Biochemist: The target is hydrogenase maturation protease: MLFVLSPLLRSKMGLRKLYVFGNEFLKDDSFALRVAEGLSGVDVVHCRRPDELMDEEGELLILDVIKGTDNIRIIKDIDEIKTRNLVSMHDFDLGFFLSLMKELGSPKKIKIIGIPEKGEEKEICKKVEQIINNI

The starting design is a 69-residue minibinder: DEEFKELIRELLKIFREFFKEDGKEDIREIENKVIKAFKKAGKEDIADKILEEMFENYKKYREMLKEAQ

Computed backbone of the complex, before any changes:
Amino acid sequence: MLFVLSPLLRSKMGLRKLYVFGNEFLKDDSFALRVAEGLSGVDVVHCRRPDELMDEEGELLILDVIKGTDNIRIIKDIDEIKTRNLVSMHDFDLGFFLSLMKELGSPKKIKIIGIPEKGEEKEICKKVEQIINNI
Amino acid sequence: DEEFKELIRELLKIFREFFKEDGKEDIREIENKVIKAFKKAGKEDIADKILEEMFENYKKYREMLKEAQ
């Protein structure tokens, strides 16, 4: 027996979730959100706090800004999060959350797509889409 | 496990409060809150390690803010 899904539910079925941190009302903390608005083929989830990630059972895919780089970088290691020049308080919250989950026996597997804090939004968006499609 | 999730949320709240006030709140009060939360969850044996992580992250955060200025 075939189940018929609603058009909206069907359009999101099978899409990877991309968790994006930022504050849309702060110009200095909204670039990742603006890049994410241009993405297609992903289910963008805006997160304000890392405890919102606790229910995700699979690998966490995160879009965030990294200070002091001109290139997009993929971060897979919690120790890299602790040593990187990330741009916001929620980045340190994320690092602490991941450490806490690990110490309590429920480590989260992550990939952070780190984008530069400045650049052409369309160009960065296309590169991010290529990265998401290849991982 | 809702008890596990509640512990996580409480610790993150304590962590954010410590960072908001430039970490100059009474450190003993912060330590007591963390230890109490872990004791309530039956995990007091790892509280000191988590406190060390909190203070290490605070130092790195403060260094980042100095560099951004």

How does it sit?

Structural biologist: The structures are predicted, and every change in binding is computed from them rather than measured. Binder helices 1 and 3 cover a hydrophobic surface including target F92, F96, F97, L100 and L104, with salt bridges around its edge.

Biochemist: Binder F4 touches target M101, L104 and S106, while K5 meets target M54 and pairs with D55. Does F4L/K5P affect binding at all?

Structural biologist: Not really, it's predicted to be neutral. Only the contacts with target L104 and M54 survive there, suggesting some tolerance near the binder's tip. The starting design remains the current lead.

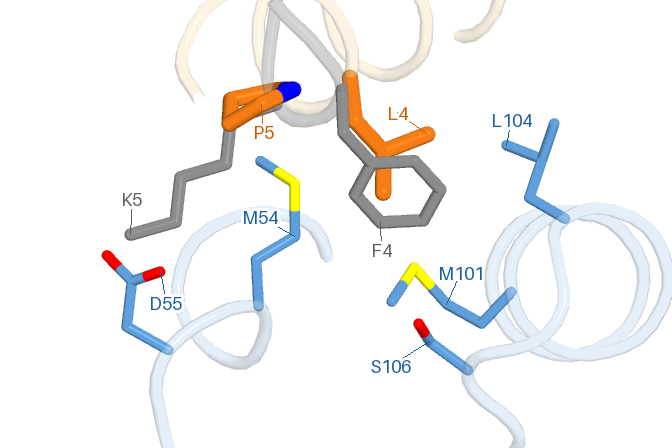
F4L/K5P near target M54, D55, M101 and L104, with old side chains gray, new ones orange and target residues blue. In every panel, a dashed line is a polar contact in that particular model; the discussion ignores those that don't recur across predictions.

Biochemist: Binder I8 nestles among target M54, F97, L100, M101 and L104, and R16 pairs with target D51 and D93. F38 grazes target L100 and L104, and K60 hydrogen-bonds to target K82's backbone. Does I8R/R16E/F38Y/K60T leave binding intact?

Structural biologist: No, it severely impairs predicted binding, and no reliable pose emerges. Burying arginine and facing aspartates with glutamate are both plausible causes.

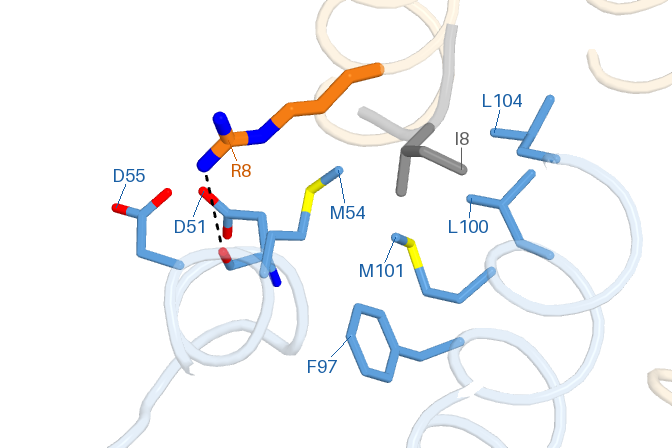
I8R among target M54, F97, L100, M101 and L104.

Biochemist: Tell me whether R16P alone, replacing that salt-bridging arginine, binds better or worse than the current lead.

Structural biologist: Worse, in the prediction, with no dependable pose. Proline cannot pair with the aspartates and probably disturbs helix 1.

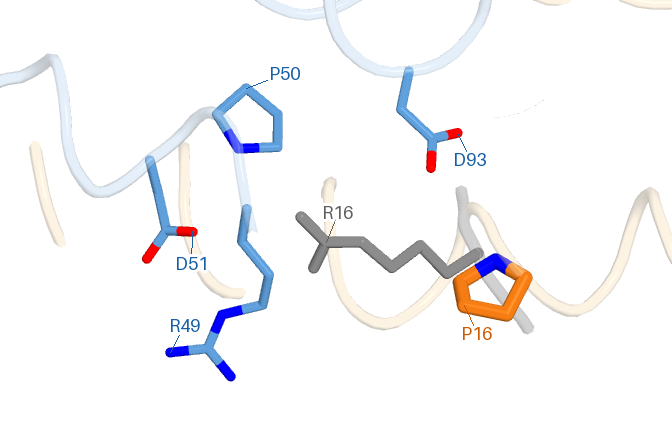
R16P near target R49, D51 and D93.

Biochemist: Binder L7 touches target L104, and E53 pairs with target K82. What is the net effect of L7M/E53M?

Structural biologist: No net effect is predicted, so neither is kept. M7 still touches target L104, and M53 reaches target F96, S99 and E103. Losing the salt bridge and some contacts elsewhere may offset that packing.

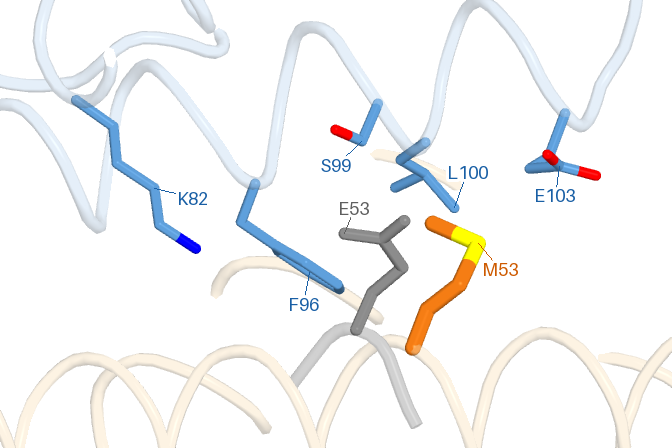
E53M near target K82, F96, S99 and E103.

Biochemist: Binder L12 rests against target D51, F96 and F97. Does L12M give better affinity?

Structural biologist: Yes, better predicted affinity, and this mutant becomes the current lead. Methionine keeps those neighbors and adds target D93. Its longer, flexible chain probably fits the space better.

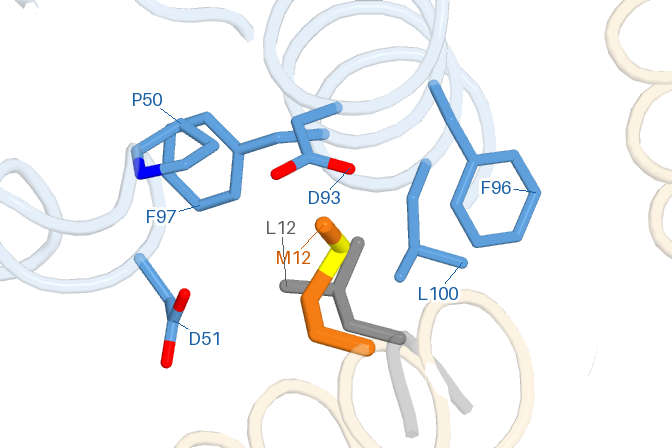
L12M with target D51, D93, F96 and F97.

Biochemist: Does M12F, replacing that methionine, do anything to binding?

Structural biologist: Yes, it greatly weakens modelled binding. The ring touches target P50 instead of D51. Binder R16 switches from target D51 to D93, and R9 loses target M54. A rigid ring seems to unsettle its neighbors, so M12 stays.

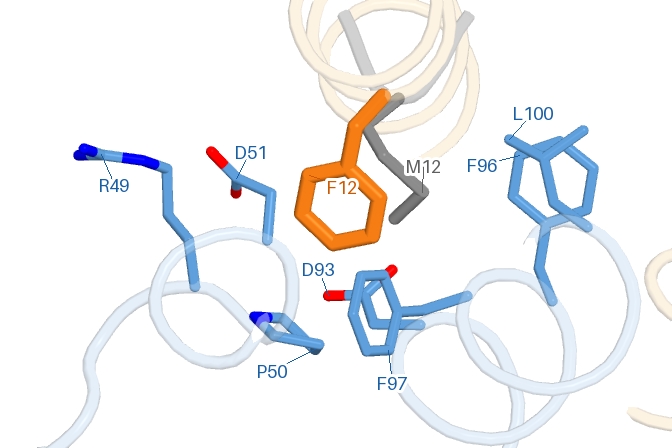
M12F with target P50, D51, D93, F96 and F97.

Biochemist: Binder I8 fills its hydrophobic patch, and I50 touches target F96, L100 and E103. N57 skims target F92 and F96, and K60 now just brushes target K82 and F92. Does I8M/I50F/N57R/K60Y leave binding intact?

Structural biologist: No, predicted binding suffers badly, and the binder's placement is uncertain. Larger side chains may crowd the interface, but I can't single one out.

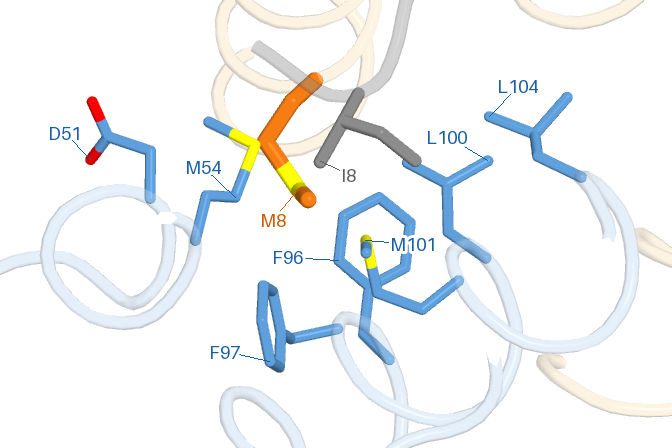
I8M among target M54, F97, L100 and L104.

Biochemist: Binder R16 pairs with target D51 beside the positive target R49, and Y61 touches target F92. Is R16K/Y61F better or worse?

Structural biologist: Much worse, by prediction. K16 pairs with target D93 instead, while F61 keeps target F92. Binder M12, F15 and K43 also lose contacts. Arginine's reach may matter beyond its charge, though the mutations aren't separated here.

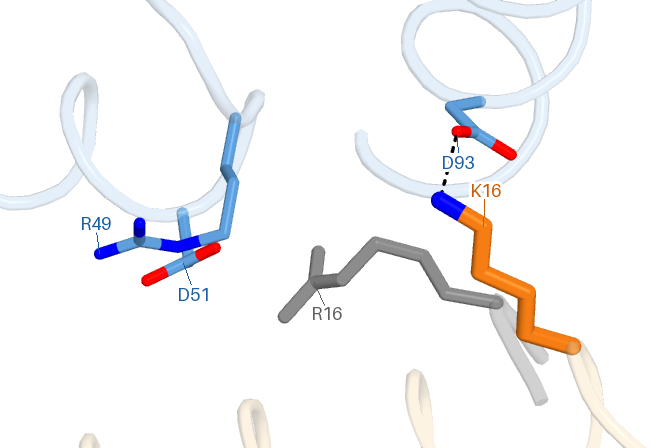
R16K near target R49, D51 and D93.

Biochemist: Binder M64 lies against target V87 and F92. What is the net effect of M64Y?

Structural biologist: Essentially none is computed, and M64 stays. Tyrosine adds target L86 and S88 and hydrogen-bonds to V87's backbone, so the contacts don't explain the lack of gain.

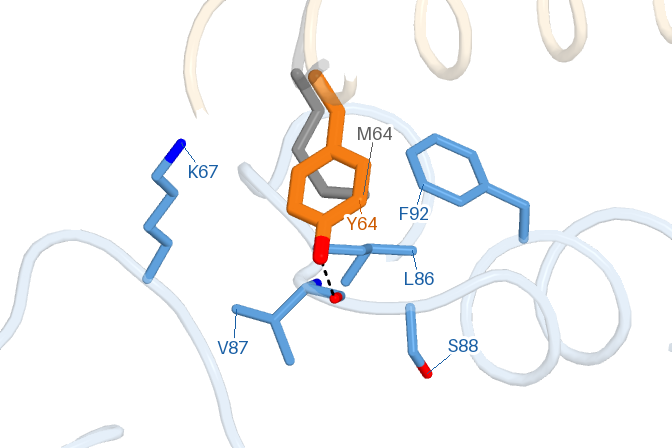
M64Y with target L86, V87, S88 and F92.

Biochemist: Binder K5 and R9 both touch target M54, and K5 pairs with target D55. Does K5L/R9Q improve affinity?

Structural biologist: No, predicted affinity is far poorer. L5 keeps target M54 without the salt bridge, and Q9 makes no lasting contact. F4L/K5P tolerates losing that bridge, so I suspect the loss of R9, or of both positive charges near an acidic edge.

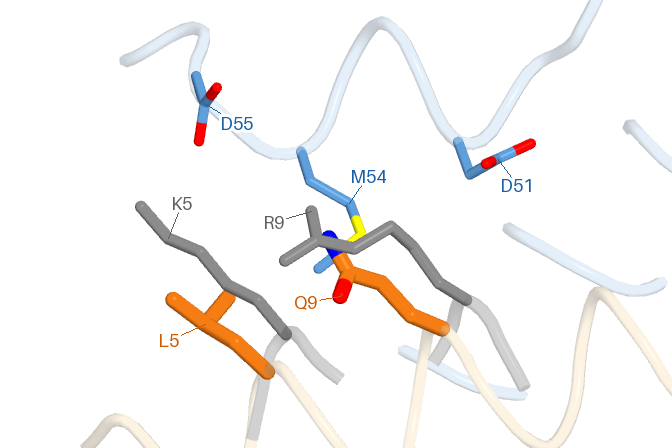
K5L/R9Q near target D51, M54 and D55.

Biochemist: Binder F38 only grazes the target, while M64 meets target V87 and F92. Does F38S/M64G change binding at all?

Structural biologist: Not really, it's modelled as neutral and isn't kept. S38 has no stable target contact, and G64 just brushes target N85. Both positions seem peripheral, although new contacts from binder R16 and E53 may compensate.

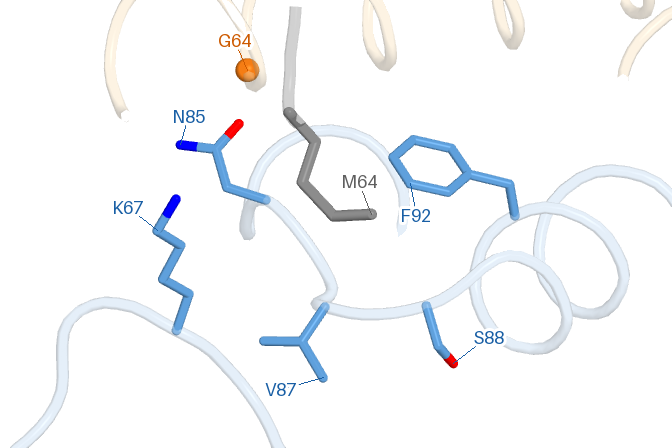
M64G near target N85, V87 and F92.

Biochemist: Binder L7 touches target L104, and the binder's own M54 touches target F96. K60 makes only glancing contact, and A68 nothing steady. Does binding survive L7Y/M54R/K60E/A68R intact?

Structural biologist: No, it's predicted to be greatly impaired, with no trustworthy pose. Putting arginine's charge against target F96 may be costly, but the other mutations could contribute.

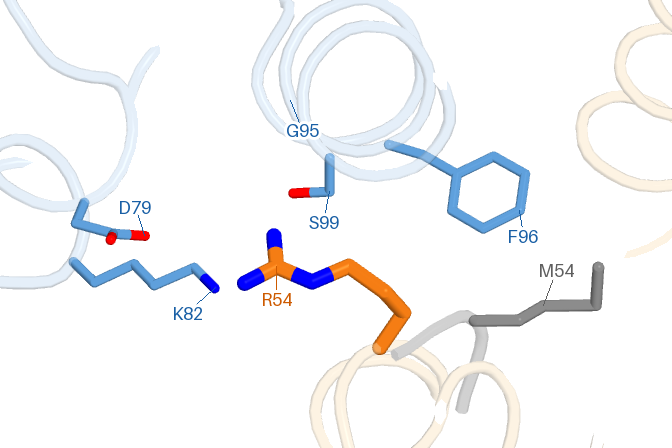
M54R, laid onto the earlier design's pose, near target K82, G95, F96 and S99.

Biochemist: Binder K5 pairs with target D55, and I8 sits against target F97, L100 and their neighbors. Tell me whether K5R/I8K binds better or worse.

Structural biologist: Far worse, the prediction says, and no clear pose results. K5R preserves the charge, so burying lysine at position 8 is the likelier problem.

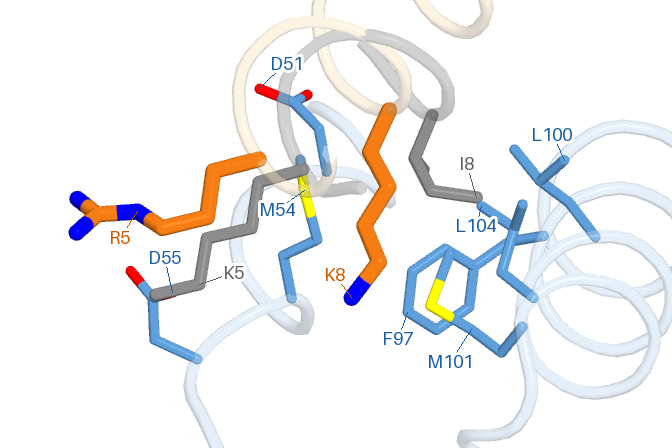
K5R/I8K near target M54, D55, F97 and L100.

Biochemist: Binder N57 skims target F92 and F96, and Y61 rests on that same F92. What is the net effect of N57F/Y61F?

Structural biologist: A net gain in predicted binding, making this the current lead. F57 lies against target K82, F92, G95 and F96, while F61 adds target M89. Filling an underused hydrophobic space probably helps, though neither mutation is isolated. It also points toward R16K as the trouble in R16K/Y61F.

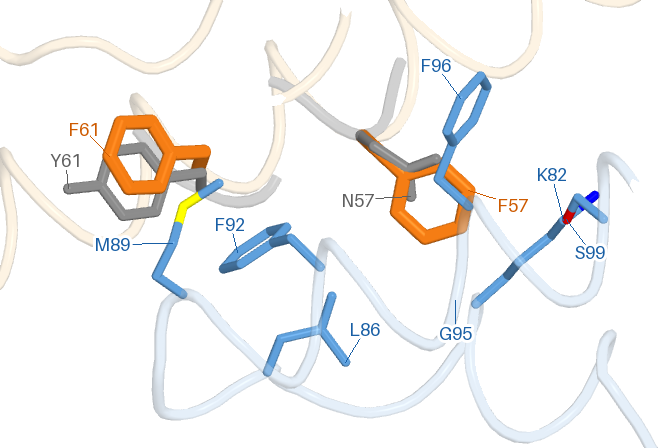
N57F/Y61F with target K82, M89, F92, G95 and F96.

Biochemist: Binder F15 touches target F92, D93 and F96, and F61 touches target M89 and F92. Does F15E/F61E give better affinity?

Structural biologist: No, poorer computed affinity. E15 loses target F92 and puts negative charge beside D93, while E61 loses target M89. Repulsion and reduced hydrophobic cover are likely reasons, and both phenylalanines stay.

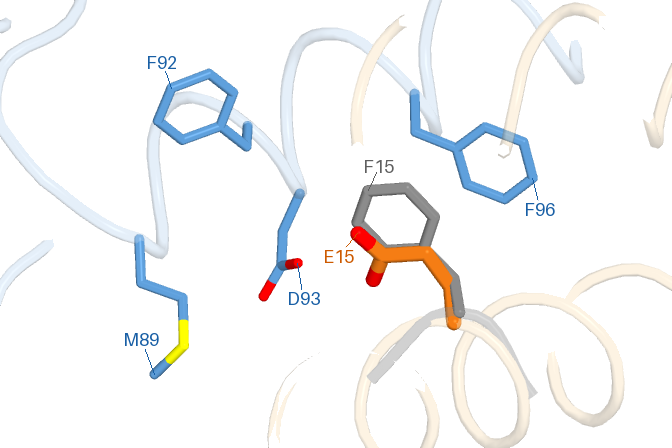
F15E near target F92, D93 and F96.

Biochemist: Binder F19 touches target M89 and F92, and K49 pairs with target E103. K60 meets target F92 and K82's backbone, and M64 touches target V87 and F92. Does F19M/K49R/K60L/M64Y do anything to binding?

Structural biologist: Yes, it strengthens predicted binding, and all four enter the current lead. M19 only grazes target M89, and binder R49 keeps the salt bridge. L60 lies against target K82 and L86, and Y64 against target S88 and F92. Better cover of that target loop may help, but M64Y alone is neutral in an earlier background, so credit goes to the set.

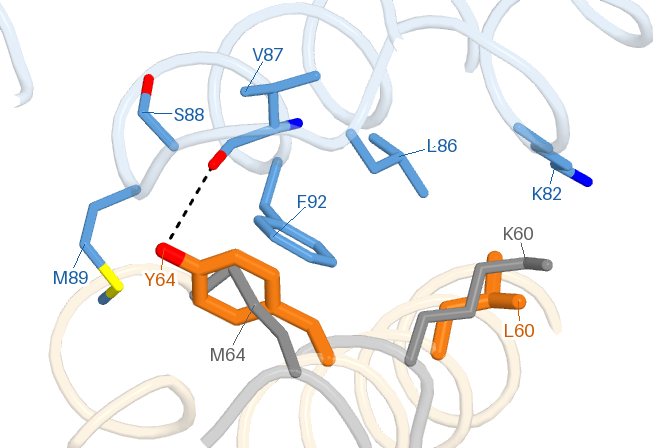
K60L/M64Y with target K82, L86, S88 and F92.

Biochemist: Binder E67 forms a salt bridge with target K67. Does E67R leave binding intact?

Structural biologist: Yes, essentially untouched in the prediction. Like charges now sit together, but water may screen them at this edge. E67 stays.

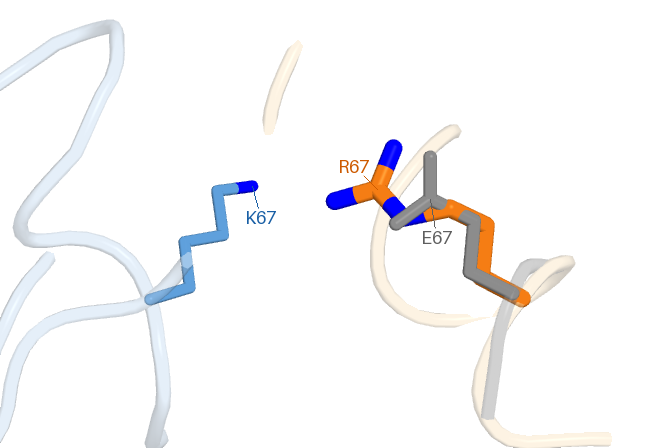
E67R beside target K67.

Biochemist: Which design is best overall?

Structural biologist: The one carrying L12M/F19M/K49R/N57F/K60L/Y61F/M64Y, predicted to bind far better than the start: DEEFKELIRELMKIFREFMKEDGKEDIREIENKVIKAFKKAGKEDIADRILEEMFEFYKLFREYLKEAQ

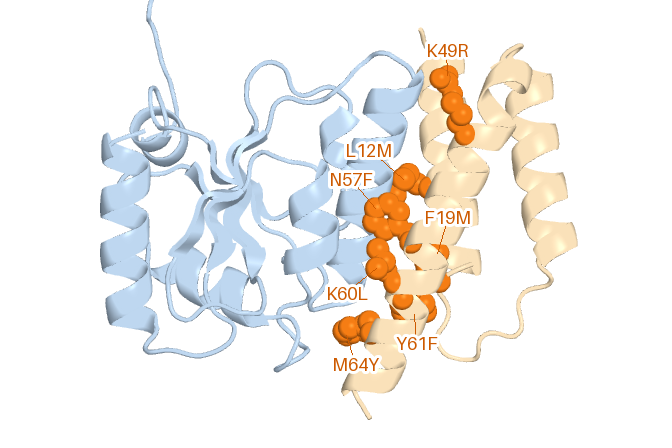
The final complex, with the target pale blue, the binder pale orange and side chains that differ from the start as orange spheres.

Biochemist: So what does this target want from a binder?

Structural biologist: The predictions favor a closely fitted hydrophobic face. On binder helix 1, that means isoleucine at 8, flexible methionine at 12 and phenylalanine at 15. On helix 3, it means keeping I50 and M54 and placing phenylalanines at 57 and 61, with L60 and Y64 beside the target loop. Along the target's acidic edge, they favor keeping binder R16 and probably R9. Several of these preferences rest on combined mutations.

Binder positions 4, 38, 64 and 67 look more forgiving. The predictions argue against charges in the hydrophobic face, a rigid ring at 12, and replacing R16, probably even with lysine. Extra contacts alone don't guarantee a predicted gain.